# Reading a nanobody interface on ribosomal protein bS6

A tryptophan, with its broad indole ring, sits on one strand of the site examined here, among aromatic, aliphatic and charged neighbours. The target is bS6, a protein of the bacterial small ribosomal subunit, and the binder is a nanobody. Every structure and outcome below is a computational prediction, and none comes from an assay.

Target sequence: MPLYEHVMIARQDLSNTQAEGLIEHFGTVLSDNGGKLVDHEYWGVKTMAYKINKNRKGHYAFLRSDAPAPAVHEMERLMRLHDDVMRVLTIKVDEHAELPSVQMQKREERGDRRERR

Starting nanobody: QVQLVESGGGLVQAGGSLRLSCAASGSGFIPYYMGWYRQAPGKERELVAAINVFGSIYYADSVKGRFTISRDNAKNTVYLQMNSLKPEDTAVYYCNFYLFIVSDDDLSLEEYWGKGTPVTVSS

Structure prediction before any mutation:
Amino acid sequence: MPLYEHVMIARQDLSNTQAEGLIEHFGTVLSDNGGKLVDHEYWGVKTMAYKINKNRKGHYAFLRSDAPAPAVHEMERLMRLHDDVMRVLTIKVDEHAELPSVQMQKREERGDRRERR
Amino acid sequence: QVQLVESGGGLVQAGGSLRLSCAASGSGFIPYYMGWYRQAPGKERELVAAINVFGSIYYADSVKGRFTISRDNAKNTVYLQMNSLKPEDTAVYYCNFYLFIVSDDDLSLEEYWGKGTPVTVSS
């Protein structure tokens, strides 16, 4: 099953408990759609370099999923619609967290290295 | 605009130590991955050590037990403590960051490389 890593930024006026509840909620969305939240890191409230909807801070959560693409798409769809979620990004990876350089290439083949844009 | 600034390289005798640092200057980003590569003359660039946002750490077999990677997220800085240095560690060391770039409309992942800092270990 494909592996993904996600970053989610939630609005600053949530409590830490509410922000952690978002992680649990979206983990349930994955499991309801045939995926699994494998791991997560909640980094707490951090100051952002730019304001997002007049927020200068946000709750930062990093998620690792093992899920089919449709499950990830549904989670992302719900994250983007959620009133408390300001930003989301998903990265497809070859392995969670062991060899970041492997994440960025090898699959694309022989010849040229695929560069990110 | 983001720039990576490496420091801490130089000439050292075998058995000695050096501490490399690499800081991402600028704003509007969050480090996802920070790593160190090296390239010795006539050889391909190789991954030495890396640390990611989840706290996972990688070391090449040739440096395990001698090198320690660490980070300071407040300063967007990665460090490589190199102990028990050997002549085989002589190389140009490059830092490599993947940064989440936060903007008004988007969040993207971008790759950056430092210019390299030479390390020479004499016997």

Residues are numbered sequentially along each chain, without an antibody numbering scheme. All mutations are in the binder. Each mutant is built from and compared with the reference, the best design so far, which is initially the starting nanobody.

## 1. Y32T and L107V

Is predicted binding impaired by Y32T with L107V? Yes, impaired. In the reference, Y32 in CDR1 hydrogen-bonds to target E5, and L107 in CDR3 rests on target V7, I9 and L89. Both replacements are shorter and may not reach those partners, though the mutant has no reliable pose to confirm this.

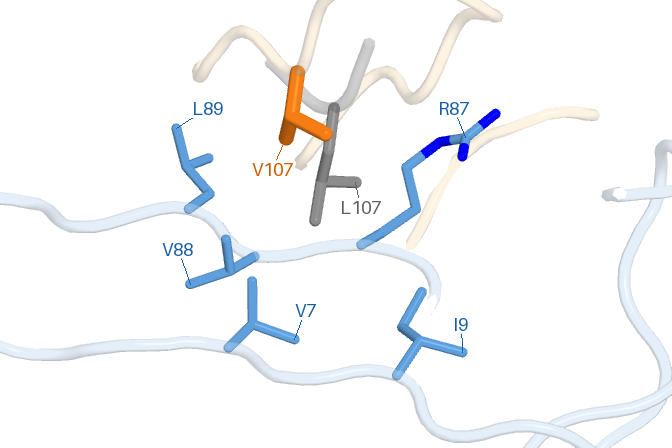
L107V is overlaid on the reference pose near target V7, I9 and L89, with the old side chain gray, the new one orange and target residues blue. These views use one predicted model apiece and draw its polar contacts as dashes; some don't hold up in repeat predictions, and the text doesn't count them.

## 2. Y32L and S103L

True or false: Y32L with S103L would boost predicted affinity. False; it goes down. Leucine cannot supply the hydrogen bond from binder Y32 to target E5. In CDR3, S103 bonds to target R87 through its backbone, which leucine could also do in principle. With no dependable pose, the share of each mutation is unknown.

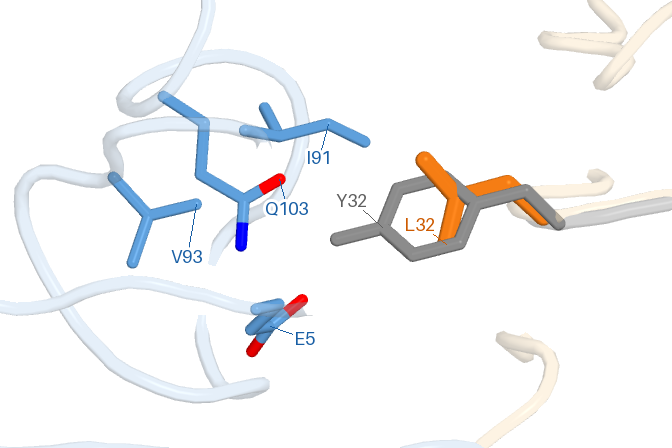
Y32L is overlaid on the reference pose near target E5, I91 and Q103.

## 3. A50G and F54G

Do A50G and F54G, both in CDR2, leave modelled binding unchanged? No, it goes down. Binder A50 has no lasting target contact, but F54 lies against target E5, E41, F62, L63 and R64. Removing that ring is the likelier cause, although two new glycines could also loosen the loop. The mutant cannot be placed with confidence.

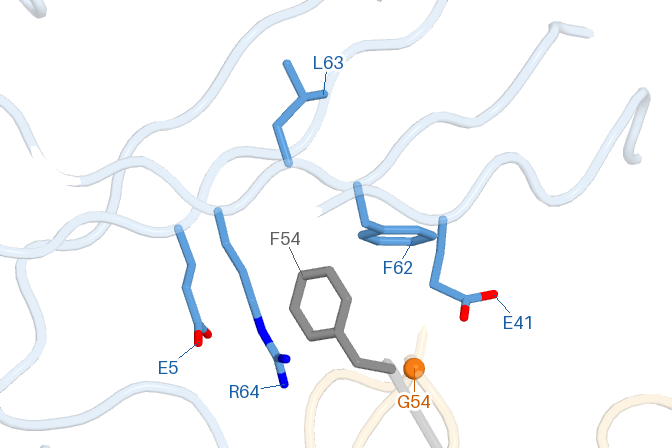
F54G is overlaid on the reference pose near target E41, F62 and R64.

## 4. S103T and D106G

What happens to predicted affinity when S103T and D106G enter CDR3? It rises. Binder positions 103 and 104 give up their backbone hydrogen bonds to target R87, and T103 only grazes target Y50 and R87. G106 now makes a backbone bond to that arginine, which D106 hardly reached. Glycine may permit a more comfortable turn here. This mutant becomes the reference.

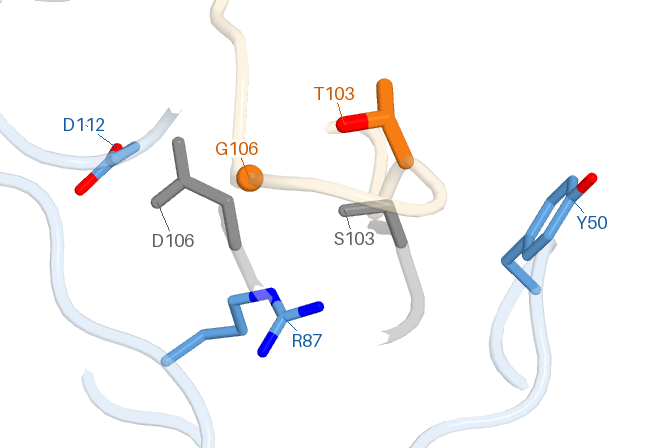
D106G and S103T are shown with target Y50 and R87.

## 5. Y32S and L107F

Is it true that Y32S with L107F would leave computed binding unaffected? No, it would drop. Serine loses both the tyrosine's hydrogen bond to target E5 and its packing on target I91. F107 keeps most of the leucine's partners but loses target V88. Gains elsewhere, including a salt bridge from binder R71 to target E41, apparently do not compensate.

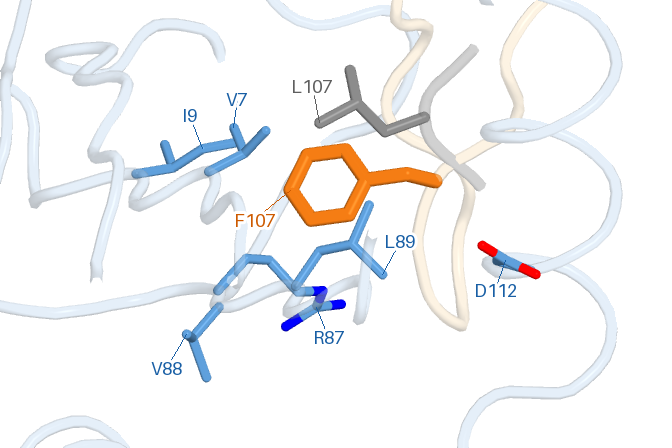
L107F is shown with target V7, I9, V88 and L89.

## 6. F100R and D105E

Do F100R and D105E in CDR3 impair predicted binding? Yes, they do. Binder F100 covers target V7, F62, L89 and I91, whereas R100 leaves these for a salt bridge with target E5. Position 105 trades packing on target R116 for a faint touch on R87, and the pose shifts. A charged group plausibly suits this nonpolar patch poorly.

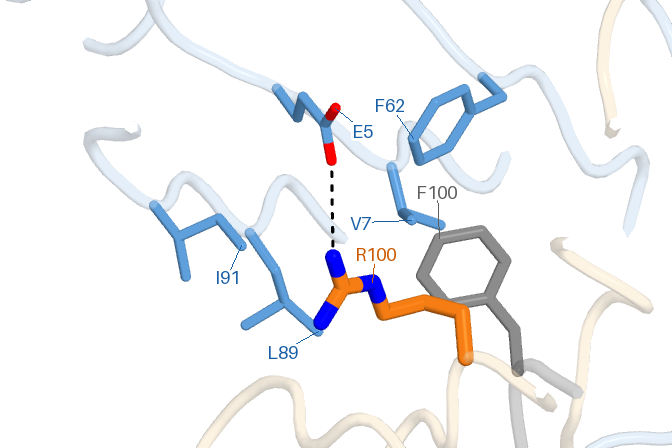
F100R is shown with target E5, V7, F62, L89 and I91.

## 7. Y58A and G106L

True or false: Y58A with G106L would raise modelled affinity. False; it falls, and no trustworthy pose emerges. Alanine removes the CDR2 ring that leans on target E98. Leucine restricts the backbone at binder position 106 and may disturb its bond to target R87. Either could contribute.

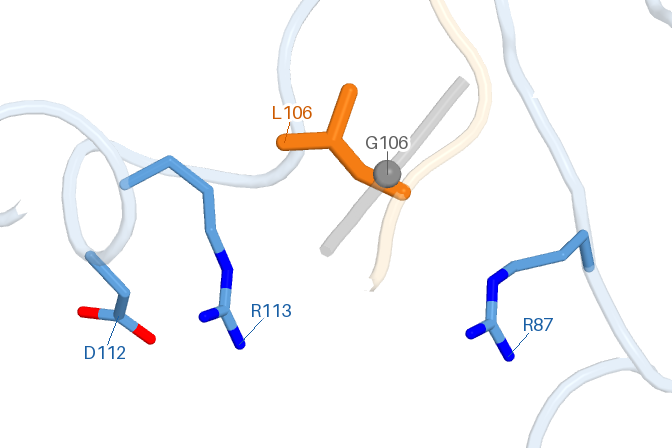
G106L is shown with target R87, D112 and R113.

## 8. D105N and G106E

Do D105N and G106E leave predicted binding unchanged? No, it goes down. Binder N105 just brushes target R87, in place of the aspartate's packing on target R116. E106 loses the glycine's backbone bond to target R87 and finds no stable partner, and the pose moves. Backbone freedom seems more useful here than a charge complementary to the arginine.

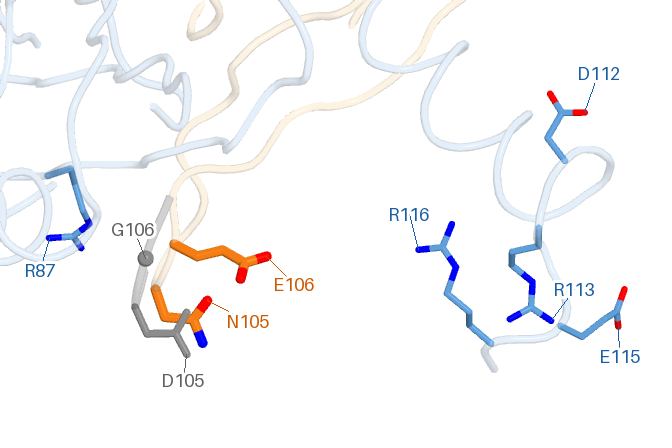
D105N and G106E are shown with target R87 and R116.

## 9. G28M and V53L

How does computed affinity respond to G28M with V53L? It falls. G28 in CDR1 makes a backbone-to-backbone hydrogen bond with target A49, and V53 in CDR2 nestles against target W43 and F62. Extra bulk could crowd either close approach, but the mutant's pose is too uncertain to tell.

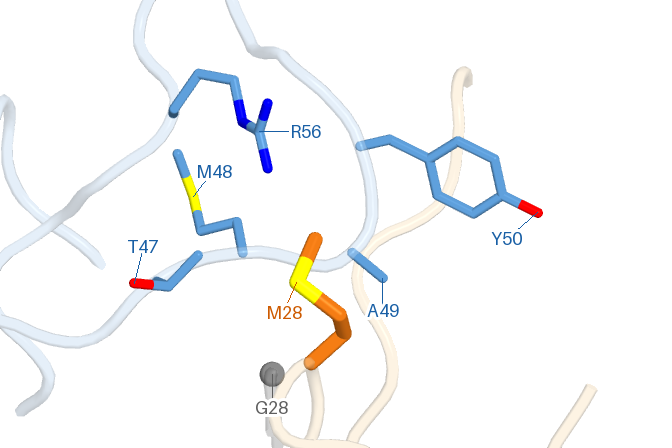
G28M is shown with target T47, M48, A49 and Y50.

## 10. S56D and D105Q

Is it true that S56D with D105Q would leave predicted binding unaffected? No, it would rise. In CDR2, the serine's hydrogen bond to target R64 becomes a salt bridge, and D56 also packs on target A97. Binder Y58 gains contact with target L99, while Q105 lets go of target R116. The charge pair is the likeliest explanation, though it is not tested alone. Both mutations pass into the reference.

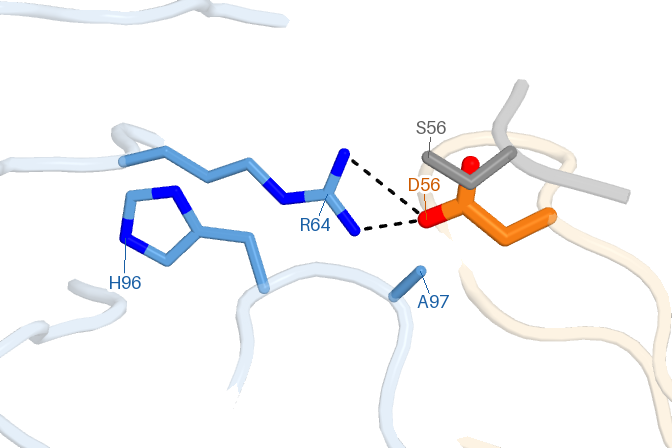
S56D is shown with target R64, H96 and A97.

## 11. Y32H and F54L

Is modelled binding impaired by Y32H with F54L? Yes, severely. Binder H32 still hydrogen-bonds to target E5 and adds a bond to Q103, but its packing moves from target I91 to F62. L54 keeps target F62 and R64 and gains D39, while losing E5, E41 and L63. The backbone bond from binder G28 also slips from target A49 to T47. Keeping the E5 bond is not enough, which suggests that the size and shape of the original rings matter.

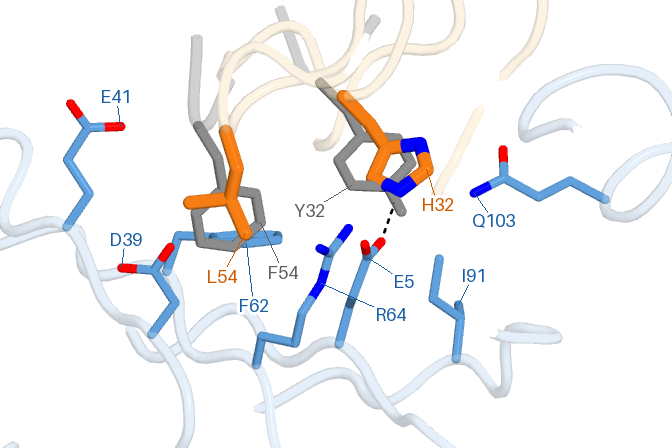
F54L and Y32H are shown with target E5, E41, F62, R64 and I91.

## 12. I30V and D104E

True or false: I30V with D104E would boost predicted affinity. True, it goes up. V30 in CDR1 keeps the isoleucine's contacts with target W43, K46, Y60 and F62, and E104 in CDR3 stays on target Y50. Elsewhere, binder Y32 reaches target M104, and binder V102 forms a backbone-to-backbone bond with target Y50. These small size changes may let the loops settle better. The reference takes both.

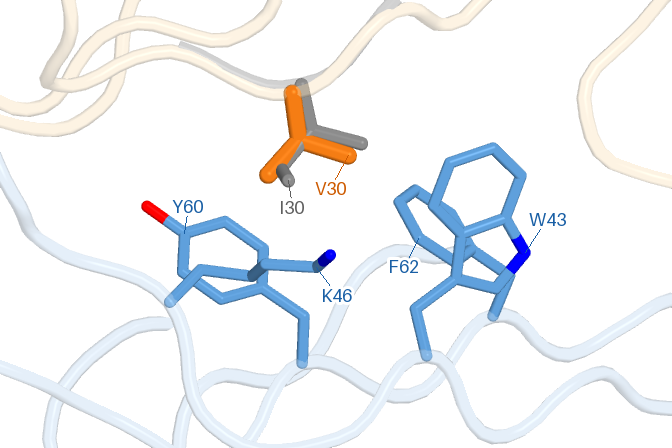
I30V is shown with target W43, K46, Y60 and F62.

## 13. P31L and V53K

Do P31L and V53K leave computed binding unchanged? No, it goes down. In CDR1, P31 only skims target W43, and L31 makes no lasting contact. K53 keeps target W43 but loses F62, as does binder V30, while binder F54 loses target E5 and L63. A long, charged lysine probably fits these aromatic rings less well than valine, and removing proline may also loosen CDR1.

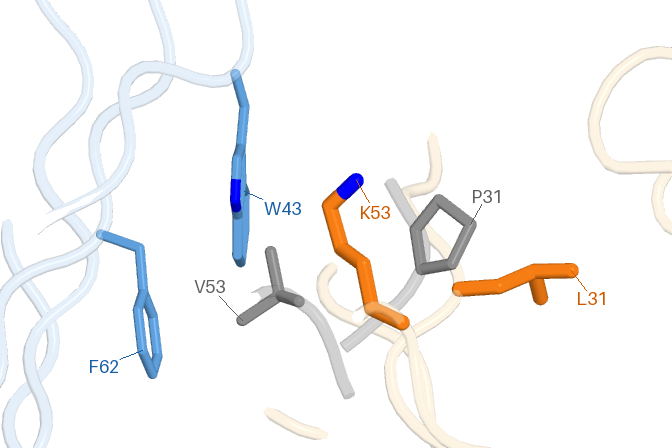
V53K and P31L are shown with target W43 and F62.

## 14. F29Y and Y58I

What happens to predicted affinity with F29Y and Y58I? It holds about steady. Either ring at CDR1 position 29 scarcely meets target T47, and I58 packs on target L99 as the tyrosine does. Some contacts change elsewhere, including loss of the bond between binder V102 and target Y50, with little net effect. Both positions seem to tolerate these substitutions, but the reference stays as it is.

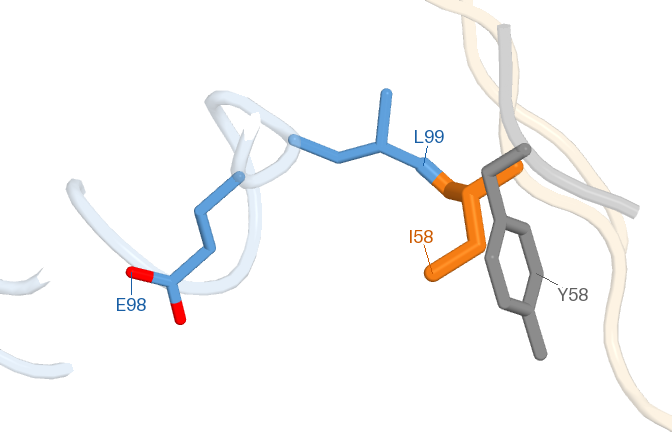
Y58I is shown with target E98 and L99.

## 15. Y33R and F100A

Is it true that Y33R with F100A would leave modelled binding unaffected? No, it would rise. R33 in CDR1 keeps only a trace of the tyrosine's contact with target P100. A100 gives up the ring's packing on target V7, F62, L89 and I91, and just grazes Y60 and F62.

Those losses do not explain the gain, but the neighbours offer a clue. Binder Y32 leaves target M104 and packs on V7 and F62, while binder L107 gains target V88. Alanine may make room for them without bringing a charge to the patch, as arginine does in mutant 6. This mutant becomes the reference.

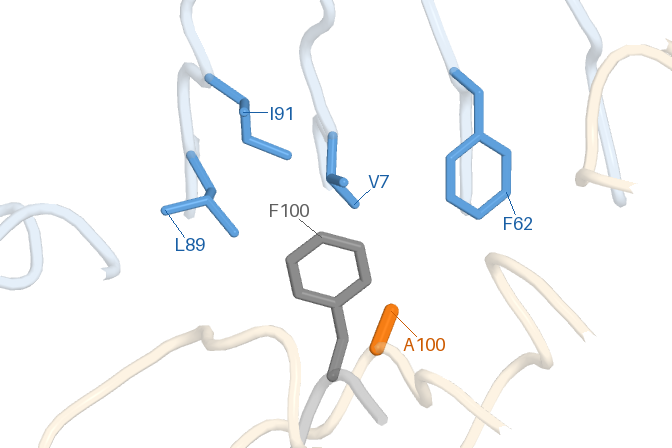
F100A is shown with target V7, F62, L89 and I91.

## 16. R33W and L109W

Do R33W and L109W impair predicted binding? Yes, they do. Binder W33 gains packing on target A97, L99 and P100. In CDR3, L109 lies on target L89, I91 and M104, whereas W109 lies on V7, F62 and L89. Binder Y32 loses target V7, so the indole at 109 may be competing for its space.

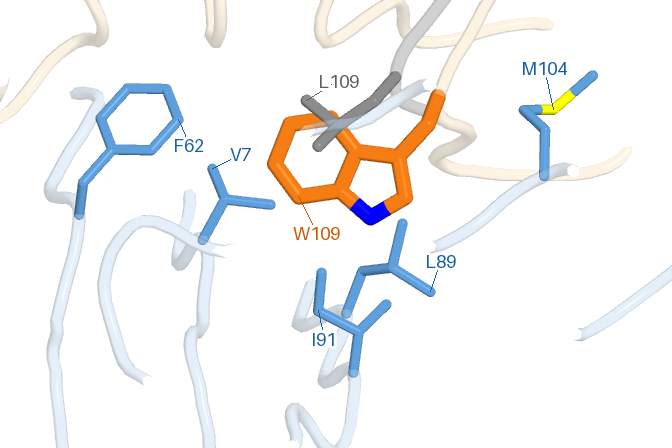
L109W is shown with target V7, F62, L89, I91 and M104.

## 17. G28S and V102R

True or false: G28S with V102R would boost computed affinity. False; it falls steeply, with no credible pose. In the reference, binder G28 pairs its backbone with target A49. V102 in CDR3 does the same with target Y50 and packs on target M48 and I52. A side chain at 28 and a long, charged one at 102 could each disturb the grip on this target loop.

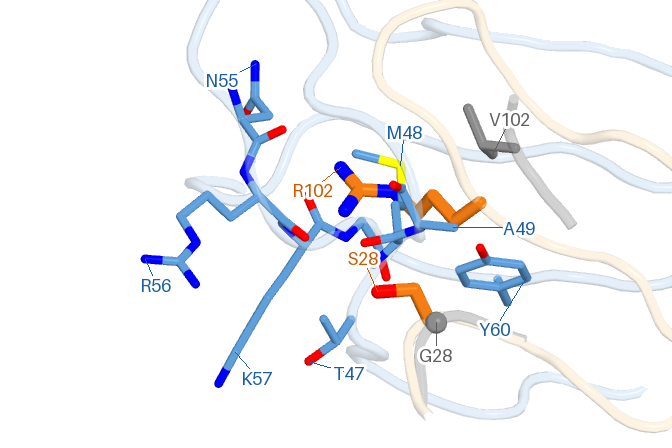
V102R and G28S are overlaid on the reference pose near target T47, M48 and A49.

## What the predictions favor

The best design overall is mutant 15, carrying I30V, Y33R, S56D, F100A, S103T, D104E, D105Q and D106G. It has a confidently modelled interface and is predicted to bind far better than the starting nanobody.

Final nanobody: QVQLVESGGGLVQAGGSLRLSCAASGSGFVPYRMGWYRQAPGKERELVAAINVFGDIYYADSVKGRFTISRDNAKNTVYLQMNSLKPEDTAVYYCNFYLAIVTEQGLSLEEYWGKGTPVTVSS

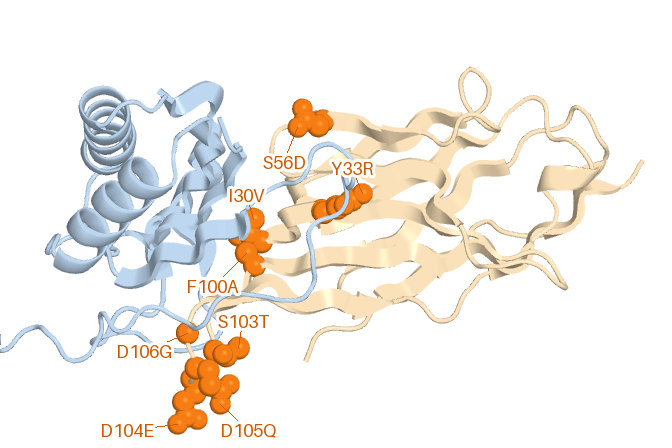
The final complex shows the target in pale blue, the binder in pale orange and side chains that differ from the start as orange spheres.

Because every mutant changes two positions, individual preferences remain inferences. On the target's strands, the predictions favor aromatic side chains at two binder positions: Y32, which bonds to target E5 and covers V7, F62 and I91, and F54, which spans target E41, F62 and R64. Compact binder valines at 30 and 53 suit target W43 and F62, and framework N73 also rests on that tryptophan. Binder leucines at 107 and 109 suit the nonpolar surface around target L89, with a small residue at binder position 100 leaving room nearby.

At the edges, the predictions favor binder D56 opposite target R64, glycine at binder position 106, and backbone pairing of binder G28 and V102 with target A49 and Y50. They disfavor shrinking binder Y32 or F54, adding side chains at 28 or 106, enlarging the leucines into aromatics, and placing long positive residues at 53, 100 or 102.